# Antibody Fv designs against a cyanobacterial DUF1816 domain-containing protein

Target sequence: MSWWLEIVTKKPSCIYYFGPFDTVREAEVEKDGYIEDLNEEQAEVITARIKFHNPLQLTIDLDERGREIKVPA

Starting Fv, with the heavy chain (HC) and light chain (LC) each numbered sequentially: VH: EVQLVESGGGLVQPGGSLRLSCAASGFTSNYDISHWVRQAPGKGLEWVASIRLDNLKKYYADSVKGRFTISADTSKNTAYLQMNSLRAEDTAVYYCARQPLSFGPRRPYGIDYWGQGTLVTVSS VL: DIQMTQSPSSLSASVGDRVTITCRASQSIRYGFAWYQQKPGKAPKLLIYSATTLQSGVPSRFSGSRSGTDFTLTISSLQPEDFATYYCQQYSIIDSSLTFGQGTKVEIK

Structure prediction before any mutation:
């Protein structure tokens, strides 16, 4: 497990994981840059938080209620 | 030690089909995105299709939608491009490429791994 | 889709010249941008990623810059091995898609 920046967006409704980071401090340094990258592409950033995590997917599509939409095989 | 090797190119008639393979070795992450990029003789680079290896979500250029299908078998470290209803304008060298999606501090939005390409010729 | 307008389409230069190649993106992008070098019969080689960051092993005479939607590749002192075709490329995080410029062929004068 490692530190990851979790960013939740609307339009598209997604969770993005950016990482891995060795420390929380490294993630904090890059957080605003990743938010800016998504904003430049017209995504609406709702939350951004740093988690100790092991994500299976680095992008998760969400429905209107914030639940994961599974990608068909 | 990291290597991408394309195969499956050849000569095919218009309306025909081919399946390209991209065998990967030395990669240890399923966070990558696998791309197919083509180059017609004497022309520039054109993106064709991509597949994210973490969730298998697929993306296509408009010029190939409905005709080409990208897929991956992560257990074999191999990506595929099924090309149907081939046209003369699909004649190109097809490169597979792989781009990491996780580098943390570096935000690596470039493609650092490329195969050497496989030639597809669509001609009567 | 983001369109990339790359210029010039070709240029002639001598060893030692300063060479500048530009790409203009049709939309605002910041770090989803890269430069590639391609020699005949070879796959493209990544030179610069995230608009300004030099890829490992690439000589320091190469540099990238951004001003708004304009992106520039500069070769400060052209070397014989730099005669090649150069491509800019945009990557979309949301669409996971790529767009390449048309290319710039750098030829020996």
């Amino acid at each position: 497990m490692s530190w990851w920046l979790e960013i939740v967006t609307k339009k598209p409704s997604c969770i993005y994981y950016f990482g891995p980071f060795d420390t929380v401090r490294e993630a904090e340094v890059e957080k605003d840059g990743y938010i800016e990258d998504l904003n430049e592409e017209q995504a609406e950033v709702i939350t951004a938080r740093i988690k100790f995590h092991n994500p299976l997917q680095l992008t998760i599509d969400l429905d209107e209620r914030g639940r994961e939409i599974k990608v068909p095989a | 030690e990291v290597q991408l090797v394309e195969s499956g190119g050849g000569l095919v008639q218009p309306g025909g089909s081919l399946r390209l393979s991209c065998a990967a070795s030395g990669f240890t992450s399923n966070y990558d995105i696998s791309h197919w990029v083509r180059q017609a003789p004497g022309k520039g680079l054109e993106w064709v299709a991509s597949i994210r290896l973490d969730n298998l979500k697929k993306y296509y250029a408009d010029s190939v939608k409905g005709r080409f299908t990208i897929s991956a078998d992560t257990s074999k470290n191999t990506a595929y491009l099924q090309m149907n209803s081939l046209r003369a304008e699909d004649t190109a060298v097809y490169y597979c490429a792989r781009q990491p999606l996780s580098f943390g501090p570096r935000r690596p939005y470039g493609i650092d791994y490329w195969g050497q390409g496989t030639l597809v010729t669509v001609s009567s | 889709d983001i369109q990339m307008t790359q210029s010039p389409s070709s240029l002639s230069a001598s060893v030692g010249d300063r060479v500048t190649i530009t790409c203009r993106a049709s939309q605002s992008i910041r770090y989803g941008f890269a430069w590639y070098q391609q020699k005949p019969g070879k796959a493209p080689k990544l030179l610069i990623y995230s608009a300004t960051t030099l890829q490992s092993g690439v000589p320091s005479r190469f540099s990238g810059s951004r001003s708004g939607t304009d992106f520039t590749l500069t070769i400060s002192s052209l070397q014989p091995e730099d005669f090649a075709t150069y491509y800019c490329q945009q990557y979309s995080i949301i669409d996971s898609s790529l767009t390449f410029g048309q290319g710039t062929k750098v030829e020996i004068k």

All structures and outcomes here are computed predictions, and none has been confirmed by experiment.

## CDR-L3 and CDR-H2

The first design makes the substitution LC I94->E in CDR-L3, where the isoleucine packs against target P12, E41 and A43 and hydrogen-bonds to E41 through its backbone. With the starting Fv as the baseline, LC I94->E sharply lowers predicted affinity. The variant cannot be placed on the target with confidence, so its contacts are unknown. A carboxylate probably gives up the nonpolar packing and is repelled by target E41.

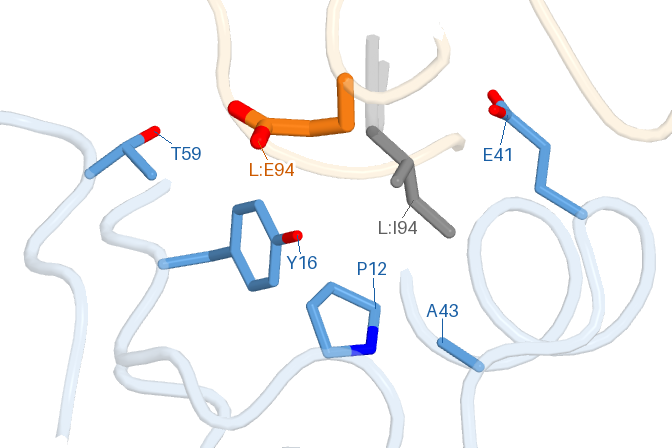
LC I94->E laid onto the earlier pose near target P12, E41 and A43, with the old side chain in gray, the new one in orange and target residues in blue. Dashes in these pictures mark polar contacts in a single prediction; the text follows the consensus of the predictions, so the two can differ.

Next door, LC I93->A shortens a side chain that rests against target Y16, D37, L38 and E41, and whose backbone also bonds to E41. For this variant, predicted binding deteriorates greatly, and again no reliable pose emerges. Alanine adds no charge, so the likely cause is that a methyl group cannot fill the space beside target Y16 and L38.

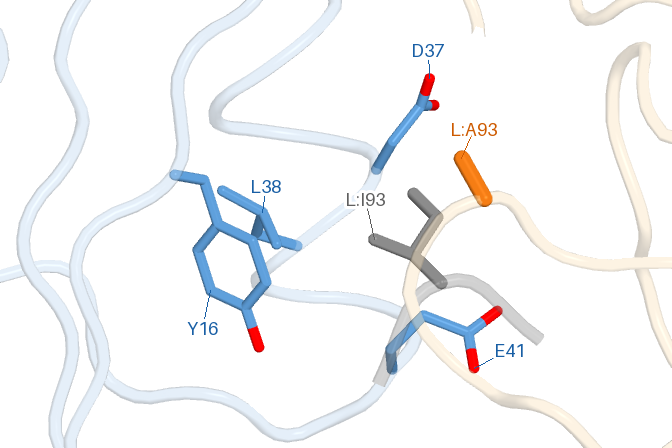
LC I93->A with target Y16, D37, L38 and E41.

HC D54->R and HC K57->R come together in CDR-H2. HC D54 packs on target Q57 and hydrogen-bonds to the backbone of L58, while HC K57 forms a salt bridge with target D61 and lies against V71. In this binder, the pair severely reduces modeled binding. The variant's placement is too uncertain to read contacts from. Swapping a short acid for a long base is the more drastic change and could break the bond to target L58, but neither substitution is tested alone.

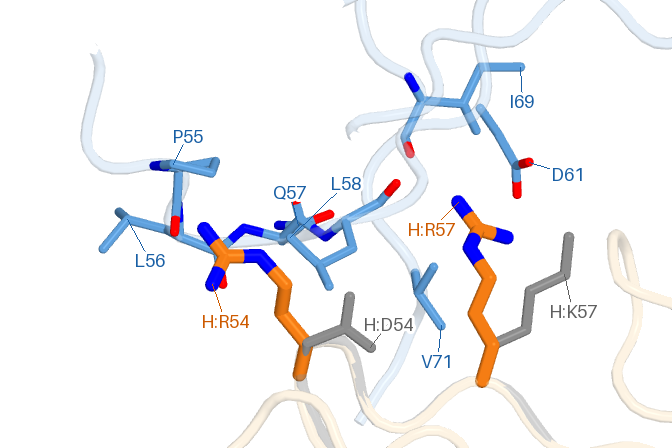
HC D54->R and HC K57->R laid onto the earlier pose near target Q57, L58, D61 and V71.

The next design combines HC I111->V, at a CDR-H3 position with no lasting target contact, and LC S92->R, at a CDR-L3 serine that hydrogen-bonds to target E41. The combination is likely an improvement, and it becomes the running best.

LC R92 now packs along target E41, and HC V111 stays clear of the target. HC K57 gains packing on target D61, while LC I94 lets go of A43. A positive side chain plausibly suits this acidic stretch, although the arginine forms no salt bridge in the model. The valine could also help by reshaping its loop, so the credit belongs to the pair.

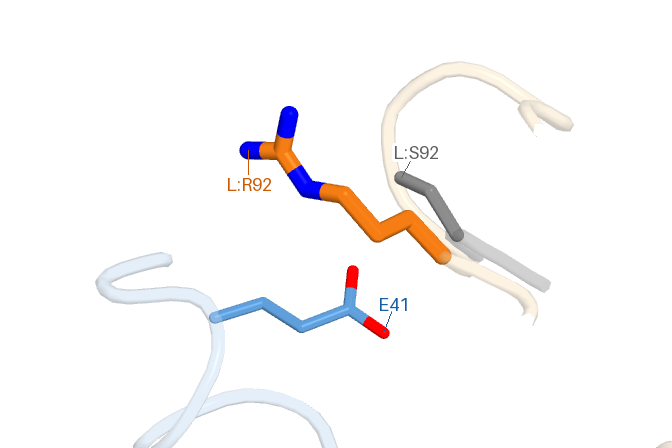
LC S92->R with target E41.

LC I29->V and LC I93->V each remove one carbon. LC I29, in CDR-L1, only grazes target E40, whereas LC I93 now packs on target Y16, L38 and E41 and keeps its backbone bond to E41. In this variant, predicted recognition of the target is about equal to that of the running best, which stays in place.

LC V29 remains marginal, and LC V93 keeps the isoleucine's contacts and adds target F18. Elsewhere, LC R30 gains packing on target D37, while HC R52 and HC R107 lose some of their contacts. Unlike alanine, a branched valine seems large enough for position 93.

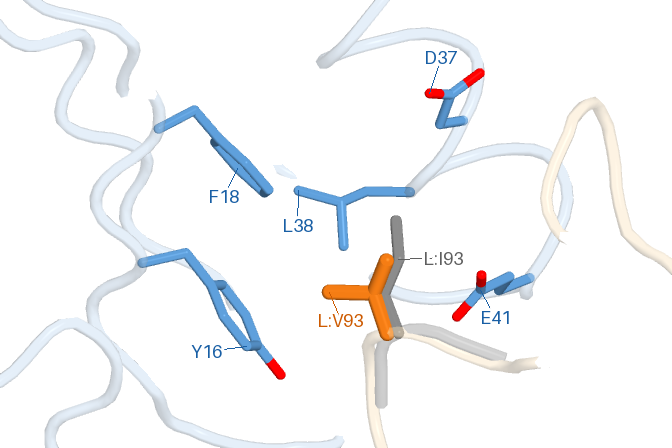
LC I93->V with target Y16, F18, D37, L38 and E41.

## CDR-L2 and the heavy-chain loops

LC T52->S changes a CDR-L2 residue that has no consistent contact with the target. The modeled complex suggests that it leaves binding essentially unchanged, and it is not carried forward. The serine is also away from the interface, which probably explains the result. LC R30 rearranges, gaining a salt bridge to target E40 while losing one to D37 and a hydrogen bond to the G33 backbone.

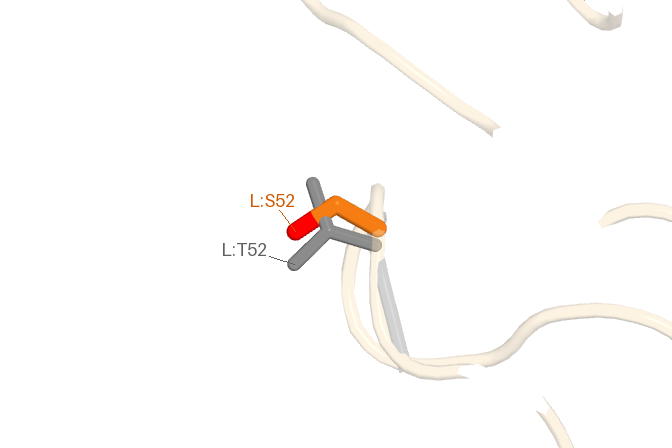
LC T52->S, with no target residue close enough to be drawn.

HC R52->D and HC R107->S replace two arginines. HC R52, in CDR-H2, packs on and hydrogen-bonds to target T59. HC R107, in CDR-H3, forms salt bridges with target E30 and D37, bonds to the G33 backbone and packs on G33 and Y34. Together, the substitutions keep predicted affinity near that of the running best, and they are set aside.

HC D52 just brushes target T59, and HC S107 just brushes Y34. HC Y109 shifts its packing from target D37 to Y34, and LC R30 picks up G33. These shifts may compensate, or the exposed salt bridges may be worth little once the cost of shedding water is paid.

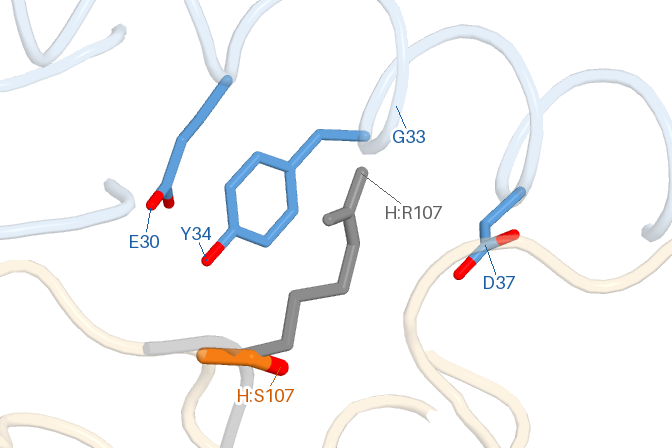
HC R107->S with target E30, G33, Y34 and D37.

HC Y109->F removes the hydroxyl from a CDR-H3 tyrosine that packs on and hydrogen-bonds to target D37. For this variant, binding to the target probably improves, and it becomes the running best, with HC I111->V and LC S92->R retained.

HC F109 packs on target Y34 instead. HC R107 loses its hold on target G33 and D37, while CDR-L1 engages more: LC S28 bonds to target E36 and packs on E40, and LC R30 packs on G33. Aromatic packing and a better-seated CDR-L1 appear to outweigh the lost polar contacts.

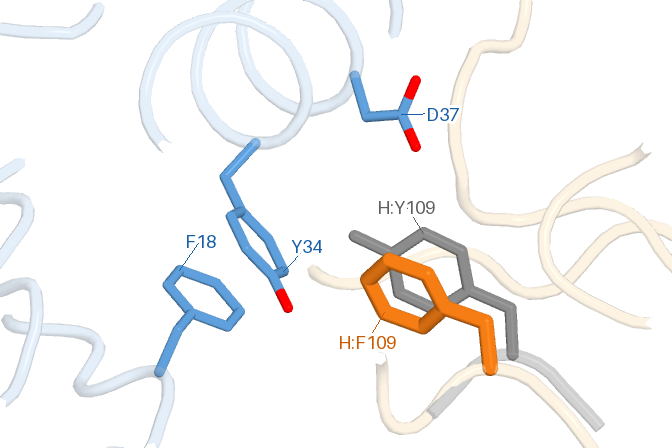
HC Y109->F with target F18, Y34 and D37.

## Y31 in CDR-L1 and CDR-H1

HC L101->A is paired with LC Y31->Q. The CDR-H3 leucine makes only glancing contact with target G19 and L58. LC Y31 now lies across target E30, G33 and Y34, hydrogen-bonds to both the side chain and backbone of E30, and bonds to D37 through its own backbone. In this binder, the pair reduces predicted binding and is dropped.

LC Q31 keeps most of these contacts but no longer packs on target E30 or bonds to its backbone. HC A101 only skims target L58. Glutamine may cover the helix less well than a ring does, though the alanine could share the blame.

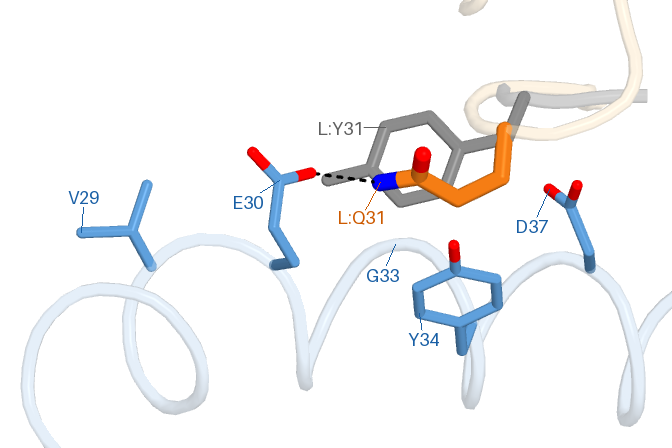
LC Y31->Q with target E30, G33, Y34 and D37.

HC Y31->G comes with HC S102->T. This tyrosine, in CDR-H1, packs on target W4 and L58 and hydrogen-bonds to the P55 backbone, while the CDR-H3 serine sits at the edge of contact with target W4, G19 and P20. The design is likely a setback relative to the running best.

HC G31 makes no stable contact. HC T102 takes up packing on target W4 and L58, and HC N55 loses its packing on Q57. A threonine probably cannot replace both the ring and its hydrogen bond, although the two effects are not separated.

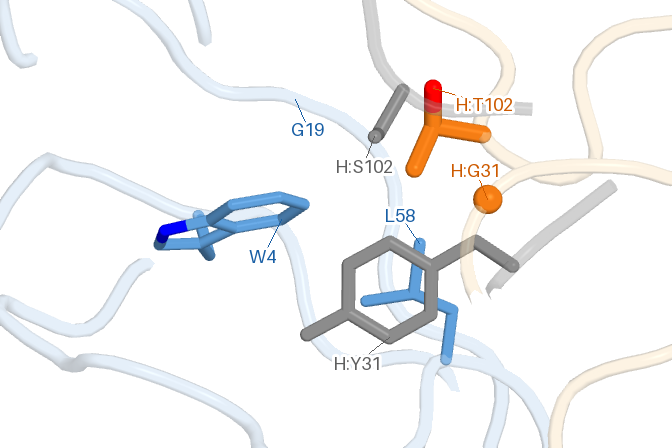
HC S102->T and HC Y31->G near target W4, G19 and L58, with the old binder laid onto the new pose.

HC F109->L and LC Y31->E replace two rings that both touch target Y34, the tyrosine also reaching E30, G33 and D37. In this variant, predicted recognition is far poorer than in the running best.

HC L109 loses steady contact with the target, and LC E31 barely reaches target D37. Neighboring LC S28 and LC G32 also lose their hydrogen bonds to the helix. An acid near target E30 and D37 is probably repelled, and the loss of aromatic packing at HC 109 may add to the damage.

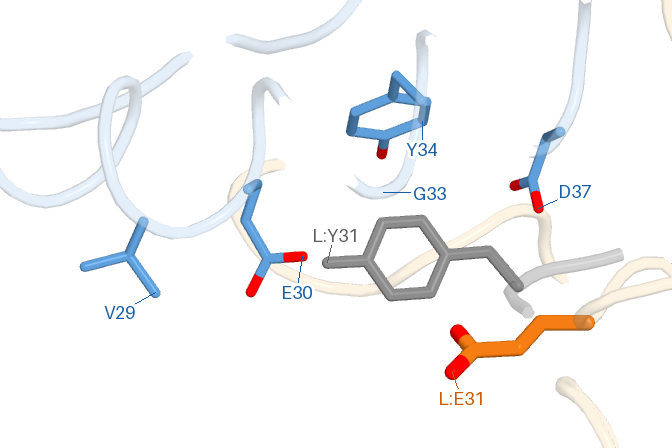
LC Y31->E with target E30, G33, Y34 and D37.

LC Y31->W, made alone, puts a larger ring in place of the tyrosine that spans target E30, G33 and Y34. The modeled complex suggests that it loosens binding compared with the running best.

Tryptophan preserves the packing and the bonds to the target E30 backbone and D37, but misses the hydrogen bond to the E30 side chain. LC R30 also stops packing on target E36. The position seems to reward tyrosine's particular combination of ring shape and hydroxyl.

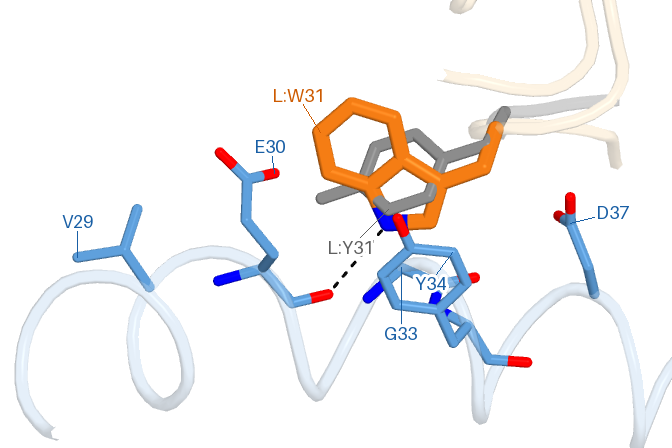
LC Y31->W with target E30, G33, Y34 and D37.

## Loops across both chains

LC I93->D and LC I94->V alter adjacent CDR-L3 residues. In the running best, LC I93 packs on target Y16, F18 and L38, LC I94 packs on target P12 and E41, and both backbones bond to E41. Against that baseline, the pair drastically lowers predicted affinity.

No dependable pose is obtained. Aspartate is the likelier culprit, since it would put a charge against a hydrophobic patch and close to target acids, but the valine is not tested separately.

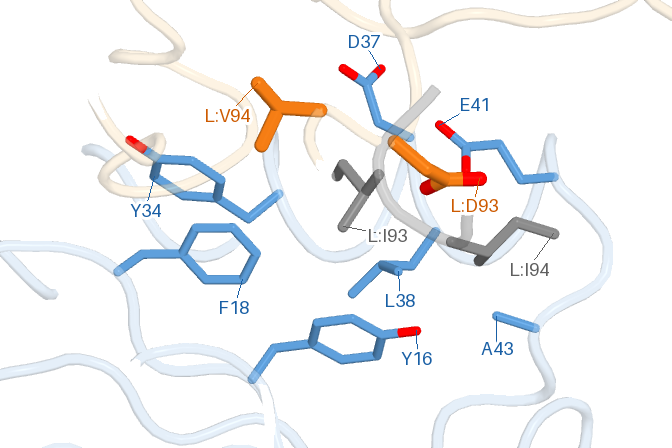
LC I93->D and LC I94->V laid onto the earlier pose near target Y16, F18, L38 and E41.

HC K57->T accompanies HC G104->A. The lysine forms a salt bridge with target D61 and packs on D61 and V71, while the CDR-H3 glycine lightly touches target G19 and P20. For this variant, binding probably persists about unchanged, so the running best stands.

HC T57 hydrogen-bonds to target D61, and HC A104 has no regular contact. HC R106 gains a salt bridge to target E30. These new polar contacts may offset the loss of the lysine's, which suggests that a positive charge is not essential at HC 57.

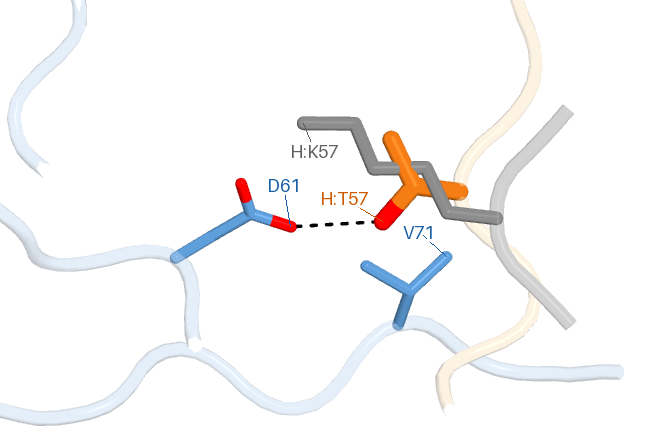
HC K57->T with target D61 and V71.

HC G104->S, on its own, adds a small polar side chain to the same glycine beside target G19 and P20. In this binder, it does not appreciably alter predicted binding and is not kept. The serine hydrogen-bonds to the target P20 backbone, while LC R30 loses packing on E36. A bond at the rim may do little more than replace one to water.

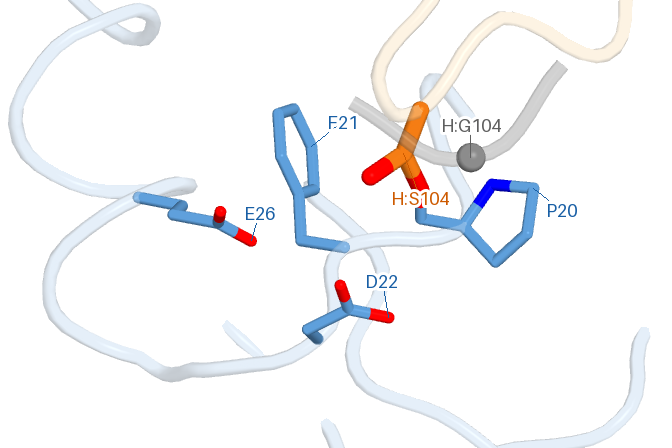
HC G104->S with target P20, F21, D22 and E26.

LC Q27->K and LC Y31->I both fall in CDR-L1. The glutamine hydrogen-bonds to the backbone of target E40, and the tyrosine anchors on target E30 while covering G33 and Y34. The pair is likely a step back from the running best.

LC K27 only grazes target E40 and Q42. LC I31 keeps the contacts with target G33, Y34 and D37 but loses E30 entirely. That fits the other replacements of LC Y31, each of which gives up some contact with E30, though the lost glutamine bond may also matter.

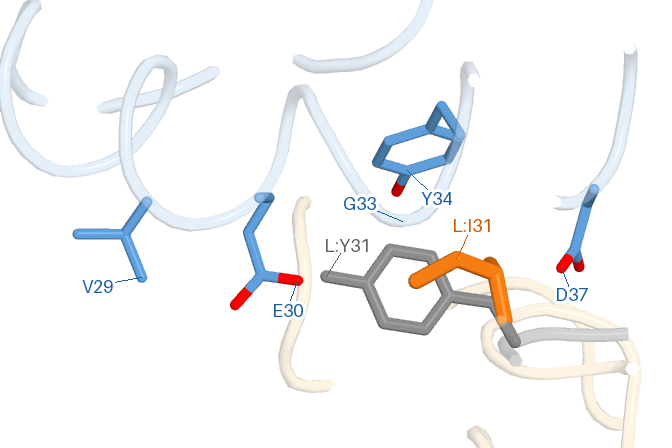
LC Y31->I with target E30, G33, Y34 and D37.

HC N55->Q lengthens a CDR-H2 amide that packs on target Q57 and hydrogen-bonds to the T59 backbone. In this variant, predicted recognition roughly matches that of the running best, which is retained. Glutamine keeps both contacts and reaches target V71, while HC L56 loses its packing on A73. Either amide seems able to serve here.

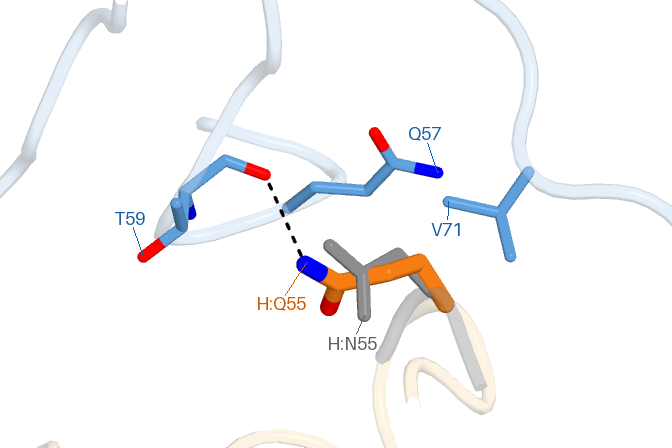
HC N55->Q with target Q57, T59 and V71.

## The overall interface

The best design carries HC Y109->F, HC I111->V and LC S92->R. Its interface is modeled with confidence, and it is predicted to bind far better than the starting Fv.

Its sequence is: VH: EVQLVESGGGLVQPGGSLRLSCAASGFTSNYDISHWVRQAPGKGLEWVASIRLDNLKKYYADSVKGRFTISADTSKNTAYLQMNSLRAEDTAVYYCARQPLSFGPRRPFGVDYWGQGTLVTVSS VL: DIQMTQSPSSLSASVGDRVTITCRASQSIRYGFAWYQQKPGKAPKLLIYSATTLQSGVPSRFSGSRSGTDFTLTISSLQPEDFATYYCQQYRIIDSSLTFGQGTKVEIK

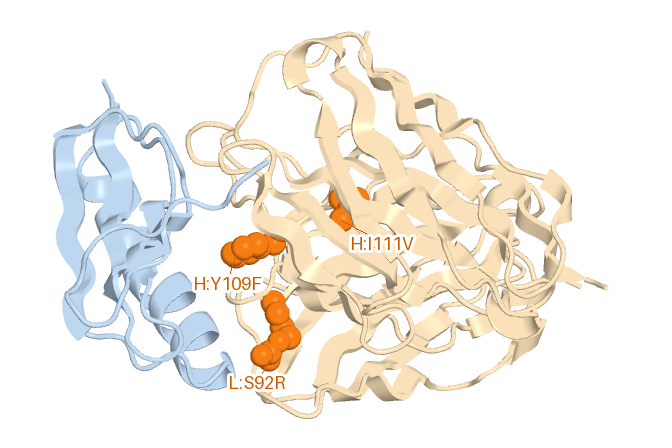
The final complex, with the target in pale blue, the binder in pale orange and the side chains that differ from the start as orange spheres.

## What the target wants

The predictions favor branched hydrophobic side chains in CDR-L3. LC 93 needs isoleucine or valine against target Y16, F18 and L38, and LC 94 does well with isoleucine against target P12 and E41. Both positions also bond to E41 through their backbones.

Along the acidic target helix from E30 to E41, the predictions favor tyrosine at LC 31, where it both covers the helix and bonds to E30, and phenylalanine at HC 109 against target Y34. LC R30 and framework LC R66 form salt bridges with target E36, though neither is varied. Arginine at LC 92 is favored in combination with valine at HC 111.

On the other side of the interface, the models support keeping HC Y31 against target W4 and L58, HC D54 at the L58 backbone and an amide at HC 55, although the evidence for the first two comes from paired substitutions. HC 52, 104 and 107 and LC 52 appear more tolerant, and HC 57 accepts lysine or threonine beside target D61.

The predictions disfavor acids at LC 31, 93 and 94, alanine at LC 93, and arginines at HC 54 and 57 together. An extra hydrogen bond or salt bridge is not in itself a predicted gain on this target, where close packing and the tyrosine's bonds to E30 seem to count for more.